The target is a GGDEF domain-containing protein from Aeromonas.

Target sequence: MPYYLFAPSLTGLFNRNHGKALLSEAYSFTLSREESMSLILCDIDHFKQINDSFGHPVGDQILAQVSGLLRKSVRGNDRIIRWGGEEFLILLENCTDMVAAELAERLRLRIASEQFQNVGKVTVSLGVASLFQKESLEQLISRCDEALYKSKRNLITHDPQPASRADMASE

Starting binder, a nanobody numbered sequentially along its chain: DVQLQESGGGLVQAGGSLRLSCAASGSILDFYIVGWWRQAPGKEREFVARILGPDDITLADSVKGRFTISIDSAENTLALQMNRLKPEDTAVYYCFAERSRVYWGQGTQVTVSS

The two are predicted to dock like this:
Amino acid sequence: MPYYLFAPSLTGLFNRNHGKALLSEAYSFTLSREESMSLILCDIDHFKQINDSFGHPVGDQILAQVSGLLRKSVRGNDRIIRWGGEEFLILLENCTDMVAAELAERLRLRIASEQFQNVGKVTVSLGVASLFQKESLEQLISRCDEALYKSKRNLITHDPQPASRADMASE
Amino acid sequence: DVQLQESGGGLVQAGGSLRLSCAASGSILDFYIVGWWRQAPGKEREFVARILGPDDITLADSVKGRFTISIDSAENTLALQMNRLKPEDTAVYYCFAERSRVYWGQGTQVTVSS
Repeated sequence: MPYYLFAPSLTGLFNRNHGKALLSEAYSFTLSREESMSLILCDIDHFKQINDSFGHPVGDQILAQVSGLLRKSVRGNDRIIRWGGEEFLILLENCTDMVAAELAERLRLRIASEQFQNVGKVTVSLGVASLFQKESLEQLISRCDEALYKSKRNLITHDPQPASRADMASE
Repeated sequence: DVQLQESGGGLVQAGGSLRLSCAASGSILDFYIVGWWRQAPGKEREFVARILGPDDITLADSVKGRFTISIDSAENTLALQMNRLKPEDTAVYYCFAERSRVYWGQGTQVTVSS
């Protein structure tokens, strides 16, 4: 069954269940062709606080605006999946780790520079992982989650930051 | 298998303009990075311009304000508009496109006479 038969949400993004099917298909295809594939996991910083301070309709506007910025920033074959309530997963087929890292940094800067109605500035944390050898899809996703977690950890003041002022650095 | 073909090079007087095009055998929009490098005689290949994703443009400092890079999706080409050309812009210009690997064109000669 073609995966595109599952209609996207009103934001134009695939939900998590449909996204898992897309990831599984891309993973199998990538392994069979011995090509590369990368994931970017993007999470809106302080989204609960945005909802608490401005209400859920403003939070929904932020989600829609962020999803629009992501769509404008990727190529037509890239898939954007609403992975969680404030999390987006970007599937990049035929994409090396170096290119994925550059794209992630561009996404981070573009969102940080955008003006969000009512809220002003919104930032995201990003994790990047690229398919490595014949690891499982679950291992790839887990590495992407870990990269995102490390990105958020750089905002915690207990440990020295590894390289730069960029709190949104991804691996 | 992707093939890139440059066109539009030639001889032009200083101050003049040229437009380079790069045609791809597949869709140019499927690449994450597309751009131009150049190589002057006796020098290393140097970066000129690139587009990352649909709209993130980077230009070398030496060409900012004079060169414009764009994708013509209708013609499936990458373009480099070169204005106010200088003798220092004389080089072979190479198109490149990157996704899982980097593809290069064969190059087109640009010669700017004083």

Both the structures and the verdicts on binding given here were computed by structure prediction; none of them was measured.

Carrying R99N, the binder was predicted to form a far stronger interaction with the target than the starting design did. Position 99 sits in CDR3, where the original arginine packed against the target's N94. The asparagine kept that contact, and the neighboring S100 gained a hydrogen bond to N94. A likely reason is that a short, neutral, polar side chain suits the polar N94 better than a long, charged one. R99N was carried forward into the working design.

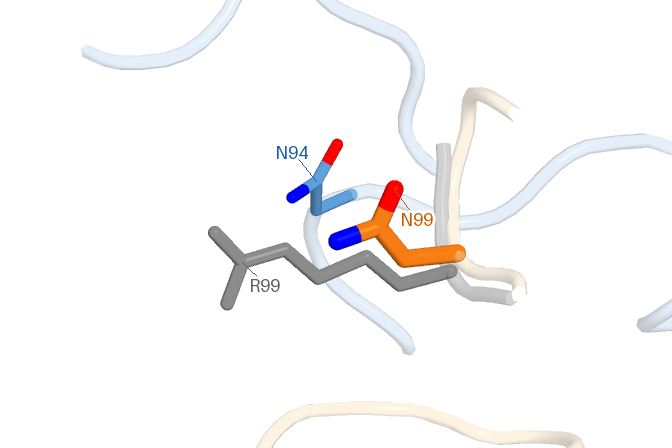
Close-up of R99N beside target residue N94, with the old side chain in gray, the new one in orange and the target in blue. The close-ups each come from a single predicted structure, whose polar contacts are dashed; a bond that most other predictions lack is treated as absent in the text.

The second step took the binder carrying L29E in CDR1 and G53V in CDR2, which was predicted to outperform the working design in binding the target. At position 29, leucine and glutamate alike only grazed the target's R75. At 53, glycine had offered R75 a backbone hydrogen bond, whereas valine packed its side chain against that residue. Elsewhere, Y32 stopped packing on the target's D78 and L52 stopped packing on E102. The new valine contact may have helped, but the mutations came together, so neither can be credited alone. Both were kept.

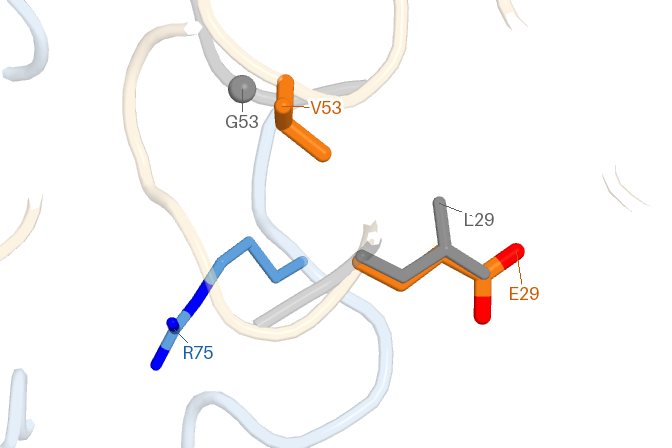
Close-up of G53V and L29E near target residue R75, with the old binder laid onto the new pose.

The affinity of the variant with E29D and L52R was predicted to sink far below that of the working design. Leucine 52, in CDR2, had packed on the target's L103 and R106. With both mutations in place, no reliable binding pose emerged, so there were no new contacts to read. Arginine at 52 probably fitted badly, since it brings a positive charge towards the target's own R106. E29D is a milder change, but this step didn't separate the two. The working design stayed as it was.

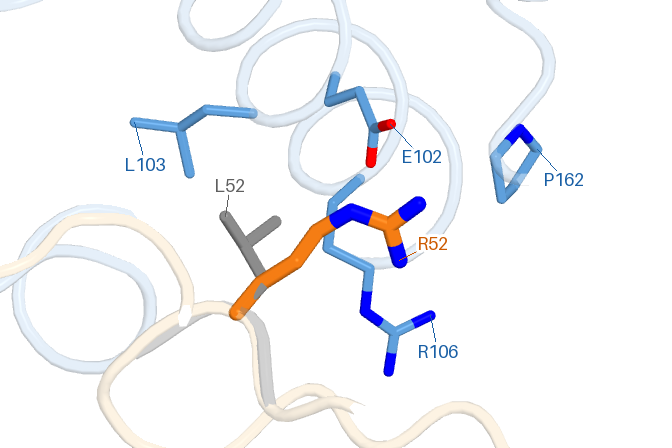
Close-up of L52R with target residues E102, L103, R106 and P162, the variant laid onto the earlier design's pose.

Y32E with R50G was, by prediction, a large loss for binding. In the working design, Y32 in CDR1 packed on the target's R75, L92, C95 and V99, with side-chain hydrogen bonds to R75, D78 and the backbone of E93. R50 in CDR2 formed a salt bridge with the target's E102. The double variant gave no trustworthy pose. Glycine has no side chain with which to replace that salt bridge, and glutamate is a poor match for the greasy part of the pocket around 32. Either change could have done the damage, and neither was carried forward.

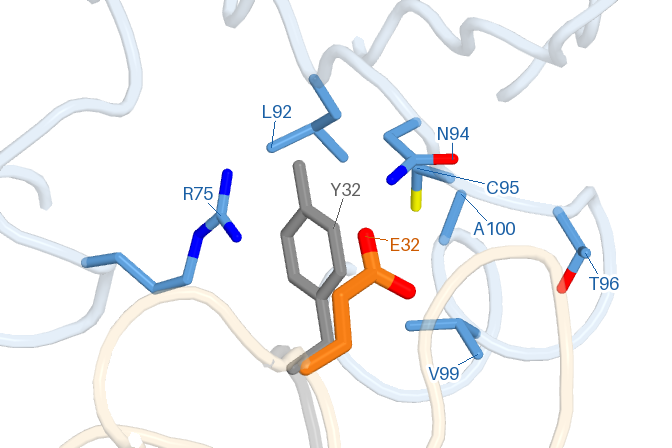
Close-up of Y32E with target residues R75, L92, N94, C95, T96, V99 and A100, the variant laid onto the earlier design's pose.

Carrying E29L and V102I, the binder was predicted to form an interaction with the target about as strong as that of the working design. Leucine at 29 grazed the target's R75 just as glutamate had. At 102, late in CDR3, valine had made no steady contact, while the slightly larger isoleucine packed on the target's M168. That extra greasy contact brought no visible benefit, perhaps because it lies at the margin of the interface. The working design kept E29 and V102.

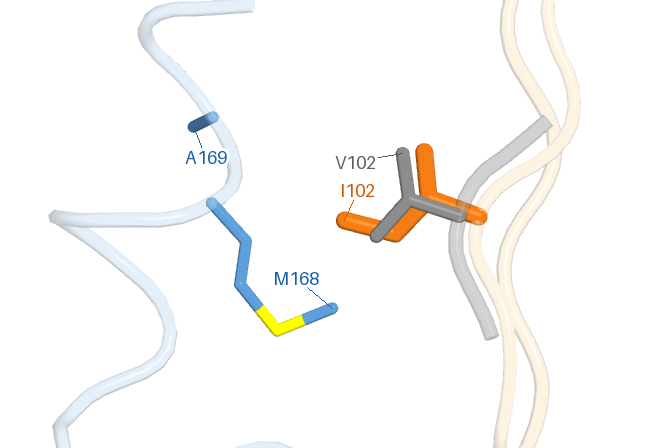
Close-up of V102I with target residues M168 and A169.

Next came the binder carrying P54Y and D56L, both in CDR2, which was predicted to underperform the working design in binding the target. P54 had packed on the target's S73 and V74; tyrosine packed on R75 instead. D56 had both packed on R106 and formed a salt bridge with it, and leucine kept only the packing. Y32 and V53 picked up some new packing nearby, on D78, L103 and V74. The lost charge pairing is a plausible cause, though the two mutations weren't tested apart. Neither was kept.

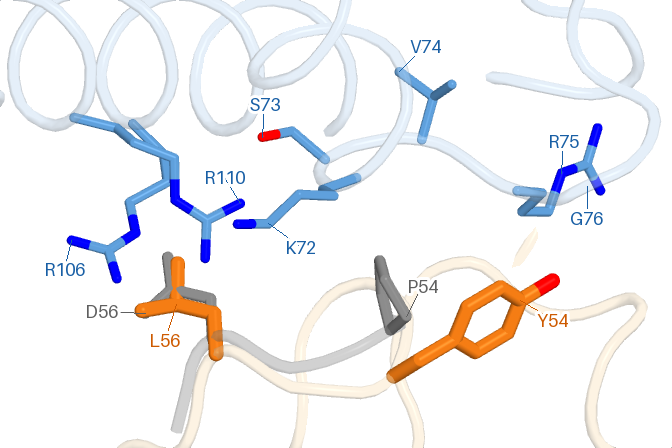
Close-up of P54Y and D56L with target residues K72, S73, V74, R75, G76, R106 and R110.

The Y32W variant's affinity was predicted to sink far below that of the working design. Tryptophan still packed on the target's R75, L92, C95 and V99, and it added D78 and L103. It lost tyrosine's hydrogen bonds, and E98 no longer packed on V99. In return, L52 and V53 gained backbone hydrogen bonds to R106, and D55 a salt bridge with the same residue. On a count of contacts this looks like a fair trade, so the contacts don't explain the size of the drop; the extra bulk may simply have been hard to accommodate. Y32 stayed.

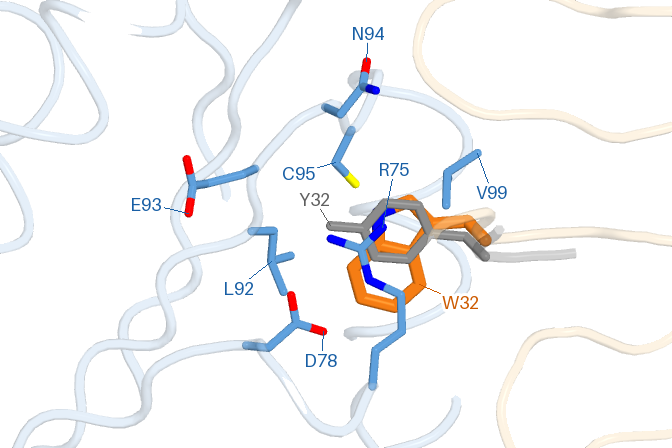
Close-up of Y32W with target residues R75, D78, L92, E93, N94, C95 and V99.

E98W was, by prediction, a large loss for binding. E98 lies in CDR3, where it packed on the target's V99. Tryptophan might be expected to enjoy a greasy neighbor, yet the variant settled into no dependable pose. The swap exchanged a negative charge for a large neutral ring system, and either the lost charge or the added size could be to blame. The single packing contact can't decide between them. The working design kept E98.

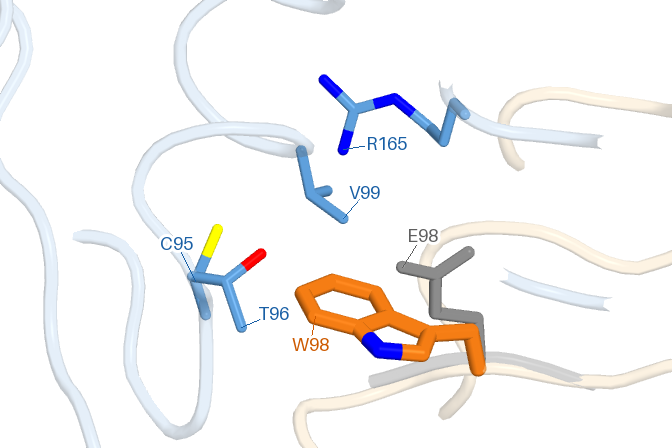
Close-up of E98W with target residues C95, T96, V99 and R165, the variant laid onto the earlier design's pose.

Carrying Y32W and N99L, the binder was predicted to form a weaker interaction with the target than the working design did. W32 again spread over R75, D78, L92, C95, V99 and L103, this time with hydrogen bonds to the backbones of the target's E93 and N94. L99 packed on N94, as asparagine had. The drop was smaller than with Y32W alone, so the shared tryptophan is the likelier source of the trouble. N99L was never isolated, and its own effect stays open. Neither mutation was retained.

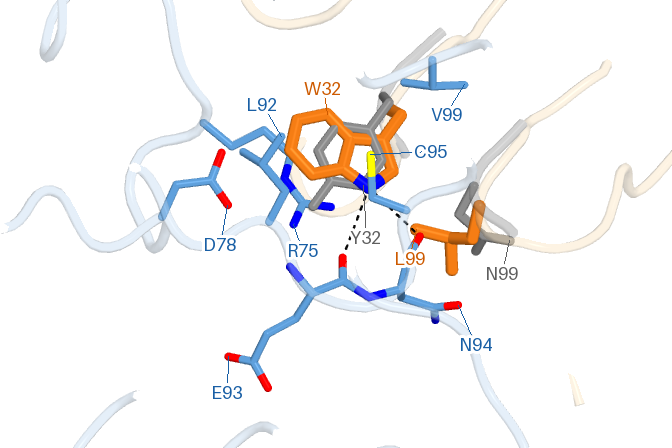
Close-up of Y32W and N99L with target residues R75, D78, L92, E93, N94, C95 and V99.

The next binder carried E29L and P54G, and it was predicted to match the working design in binding the target, near enough. L29 still only grazed R75. At 54, glycine gave up proline's packing on the target's S73 and V74 but formed a backbone hydrogen bond to R110. D55 lost its salt bridge with R110, while V53 packed on V74 and Y32 reached D78 and L103. These gains may have offset the losses. With no clear advantage, the pair wasn't adopted.

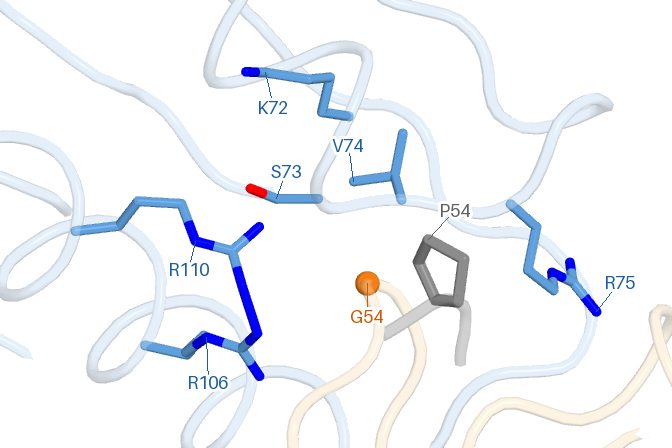
Close-up of P54G with target residues K72, S73, V74, R75, R106 and R110.

The Y32M variant's affinity was predicted to rise above that of the working design. Methionine gave up all of tyrosine's hydrogen bonds and its packing on L92, but still packed on the target's R75, C95 and V99. CDR3 adjusted as well: S100 traded its packing and backbone pairing at N94 for packing on E35 and a side-chain hydrogen bond to the backbone of S36. A slim, flexible, greasy side chain probably suits the C95 and V99 surface better than a ring does. Y32M joined the working design.

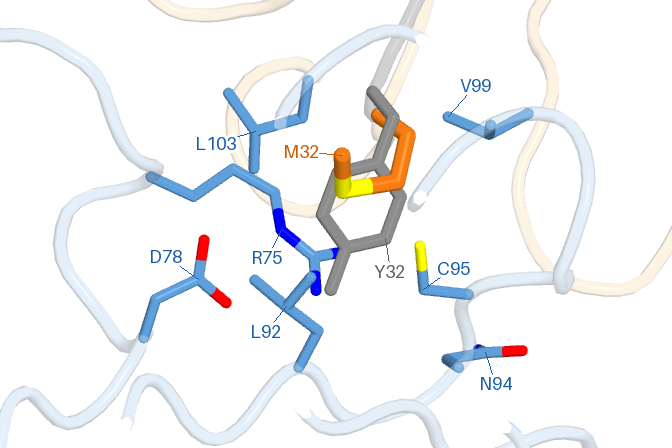
Close-up of Y32M with target residues R75, D78, L92, N94, C95, V99 and L103.

M32K was, by prediction, a large loss for binding. Lysine is also long and flexible, so this step kept much of methionine's shape while adding a positive charge. No convincing pose resulted. The charge would sit badly against C95 and V99, and it would also face the target's R75, which carries the same sign. The working design kept M32.

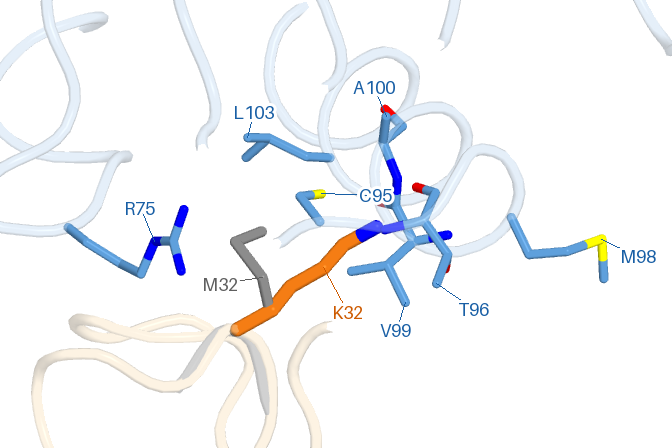
Close-up of M32K with target residues R75, C95, T96, M98, V99, A100 and L103, the variant laid onto the earlier design's pose.

Carrying E98T, the binder was predicted to form a far weaker interaction with the target than the working design did. By this stage E98 made only glancing contact with the target's T96 and V99, yet the threonine variant produced no reliable pose. Threonine is small and tryptophan large, and both failed here, so what they share, the loss of the negative charge, is the better suspect. The listed contacts show no partner for that charge, so this remains a guess. E98 stayed.

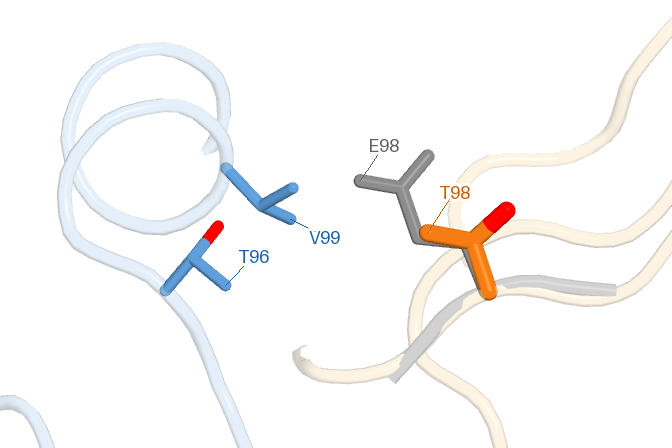
Close-up of E98T with target residues T96 and V99, the variant laid onto the earlier design's pose.

Then came the binder carrying D30G in CDR1 and P54E in CDR2, which was predicted to underperform the working design by a wide margin. D30 had made a backbone hydrogen bond to the target's R75; glycine merely grazed that residue. E54 lost proline's packing on S73 and V74 and only brushed K72. New contacts appeared, including a hydrogen bond from N99 to R75, but they evidently didn't compensate. Glycine's added flexibility may have loosened the loop. The pair was set aside.

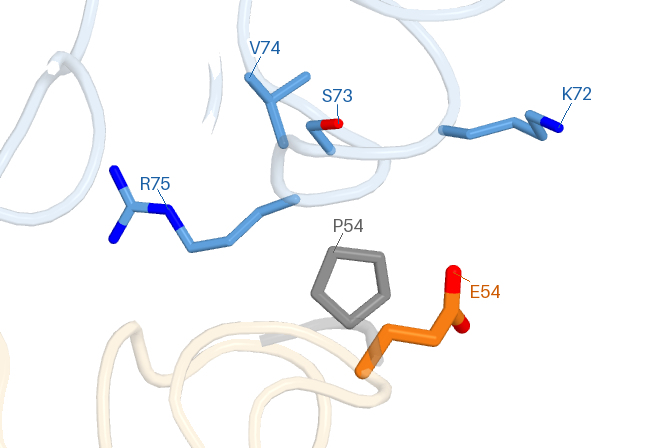
Close-up of P54E with target residues K72, S73, V74 and R75.

The F31R variant's affinity was predicted to sink far below that of the working design. F31, in CDR1, had scarcely touched the target's R75. Arginine made many contacts: a salt bridge with D78, hydrogen bonds to the backbones of E93 and N94, and packing on R75, D78, C95 and L103. But the whole pose shifted, M32 lost its packing on R75 and C95, and D30 lost its backbone hydrogen bond. Placing a positive charge close to R75 probably contributed. The working design kept F31.

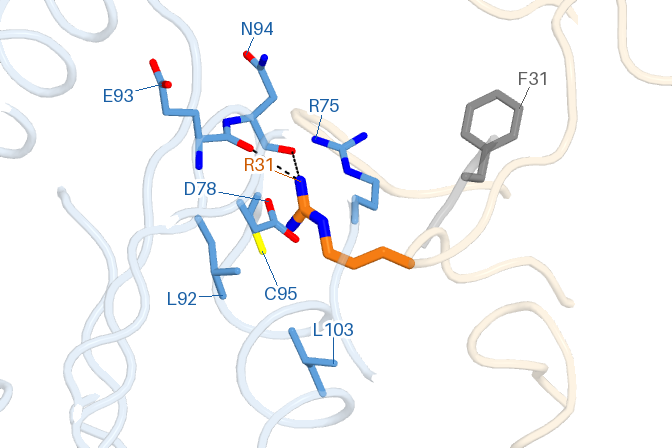
Close-up of F31R with target residues R75, D78, L92, E93, N94, C95 and L103, the old binder laid onto the new pose.

P54E, now on its own, was a loss for binding by prediction. The glutamate again gave up packing on S73 and V74 for a glancing touch on K72, so an opposite charge nearby wasn't enough to make a useful contact. M32 gained packing on L103, V53 on V74 and E98 on V99, while L52 let go of L103. The loss was smaller than when D30G was also present, which suggests that D30G did harm of its own. P54 was retained.

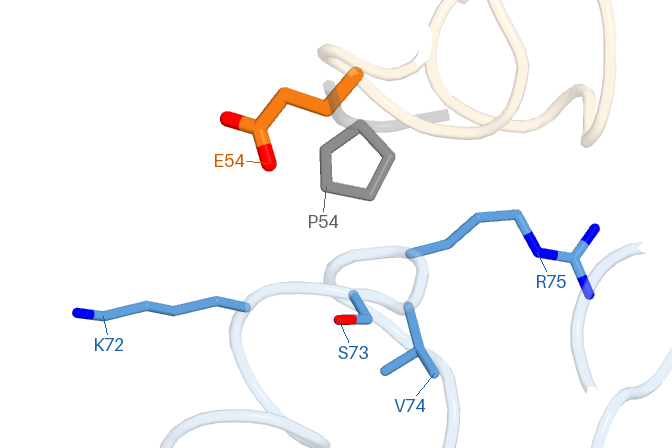
Close-up of P54E with target residues K72, S73, V74 and R75.

Carrying F31L and S100Y, the binder was predicted to form a far weaker interaction with the target than the working design did. L31 grazed R75 much as phenylalanine had. S100 had packed on the target's E35 and hydrogen-bonded with S36 and N94; tyrosine packed on all three but made none of those hydrogen bonds. Its bulk probably disturbed a close polar fit, though F31L can't be ruled out as a contributor. Neither mutation was kept.

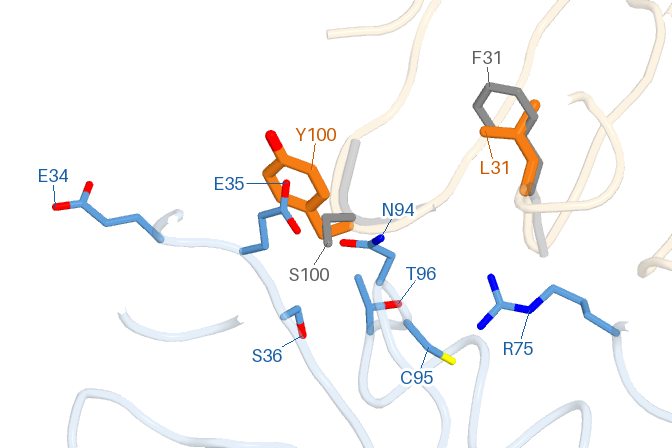
Close-up of S100Y and F31L with target residues E34, E35, S36, R75, N94, C95 and T96.

The best design overall was therefore the starting nanobody with L29E, Y32M, G53V and R99N, predicted to bind far better than the original.

Final binder sequence: DVQLQESGGGLVQAGGSLRLSCAASGSIEDFMIVGWWRQAPGKEREFVARILVPDDITLADSVKGRFTISIDSAENTLALQMNRLKPEDTAVYYCFAENSRVYWGQGTQVTVSS

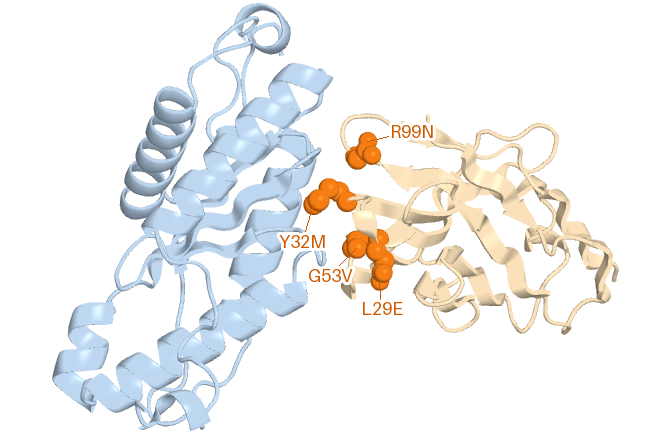
The whole final complex, with the target in pale blue, the binder in pale orange, and the side chains that differ from the start shown as orange spheres.

Taken together, the predictions favor a binder that meets this target with a greasy center and a charged, polar rim. Position 32 is central: methionine did best against C95 and V99, tryptophan and lysine did badly, and glutamate failed alongside R50G. CDR2 supplies the charges, with R50 facing the target's E102, D55 facing R110 and D56 facing R106. Keeping them looks prudent, although 50 and 56 were changed only in pairs and 55 never was. L52 and V53 add packing on L103 and R75, and proline is favored over glutamate at 54. In CDR3, the predictions favor a small polar residue at 99 and 100, beside N94 and S36, and glutamate at 98, for reasons the contacts leave unclear. Position 29 seems tolerant, as leucine and glutamate fared much alike there. The main thing to avoid is added positive charge near R75 and R106; next come bulky side chains at 32 and probably at 100. F31R is a useful warning, since a mutation can gain many contacts of its own and still be predicted to bind worse if it shifts the rest of the interface.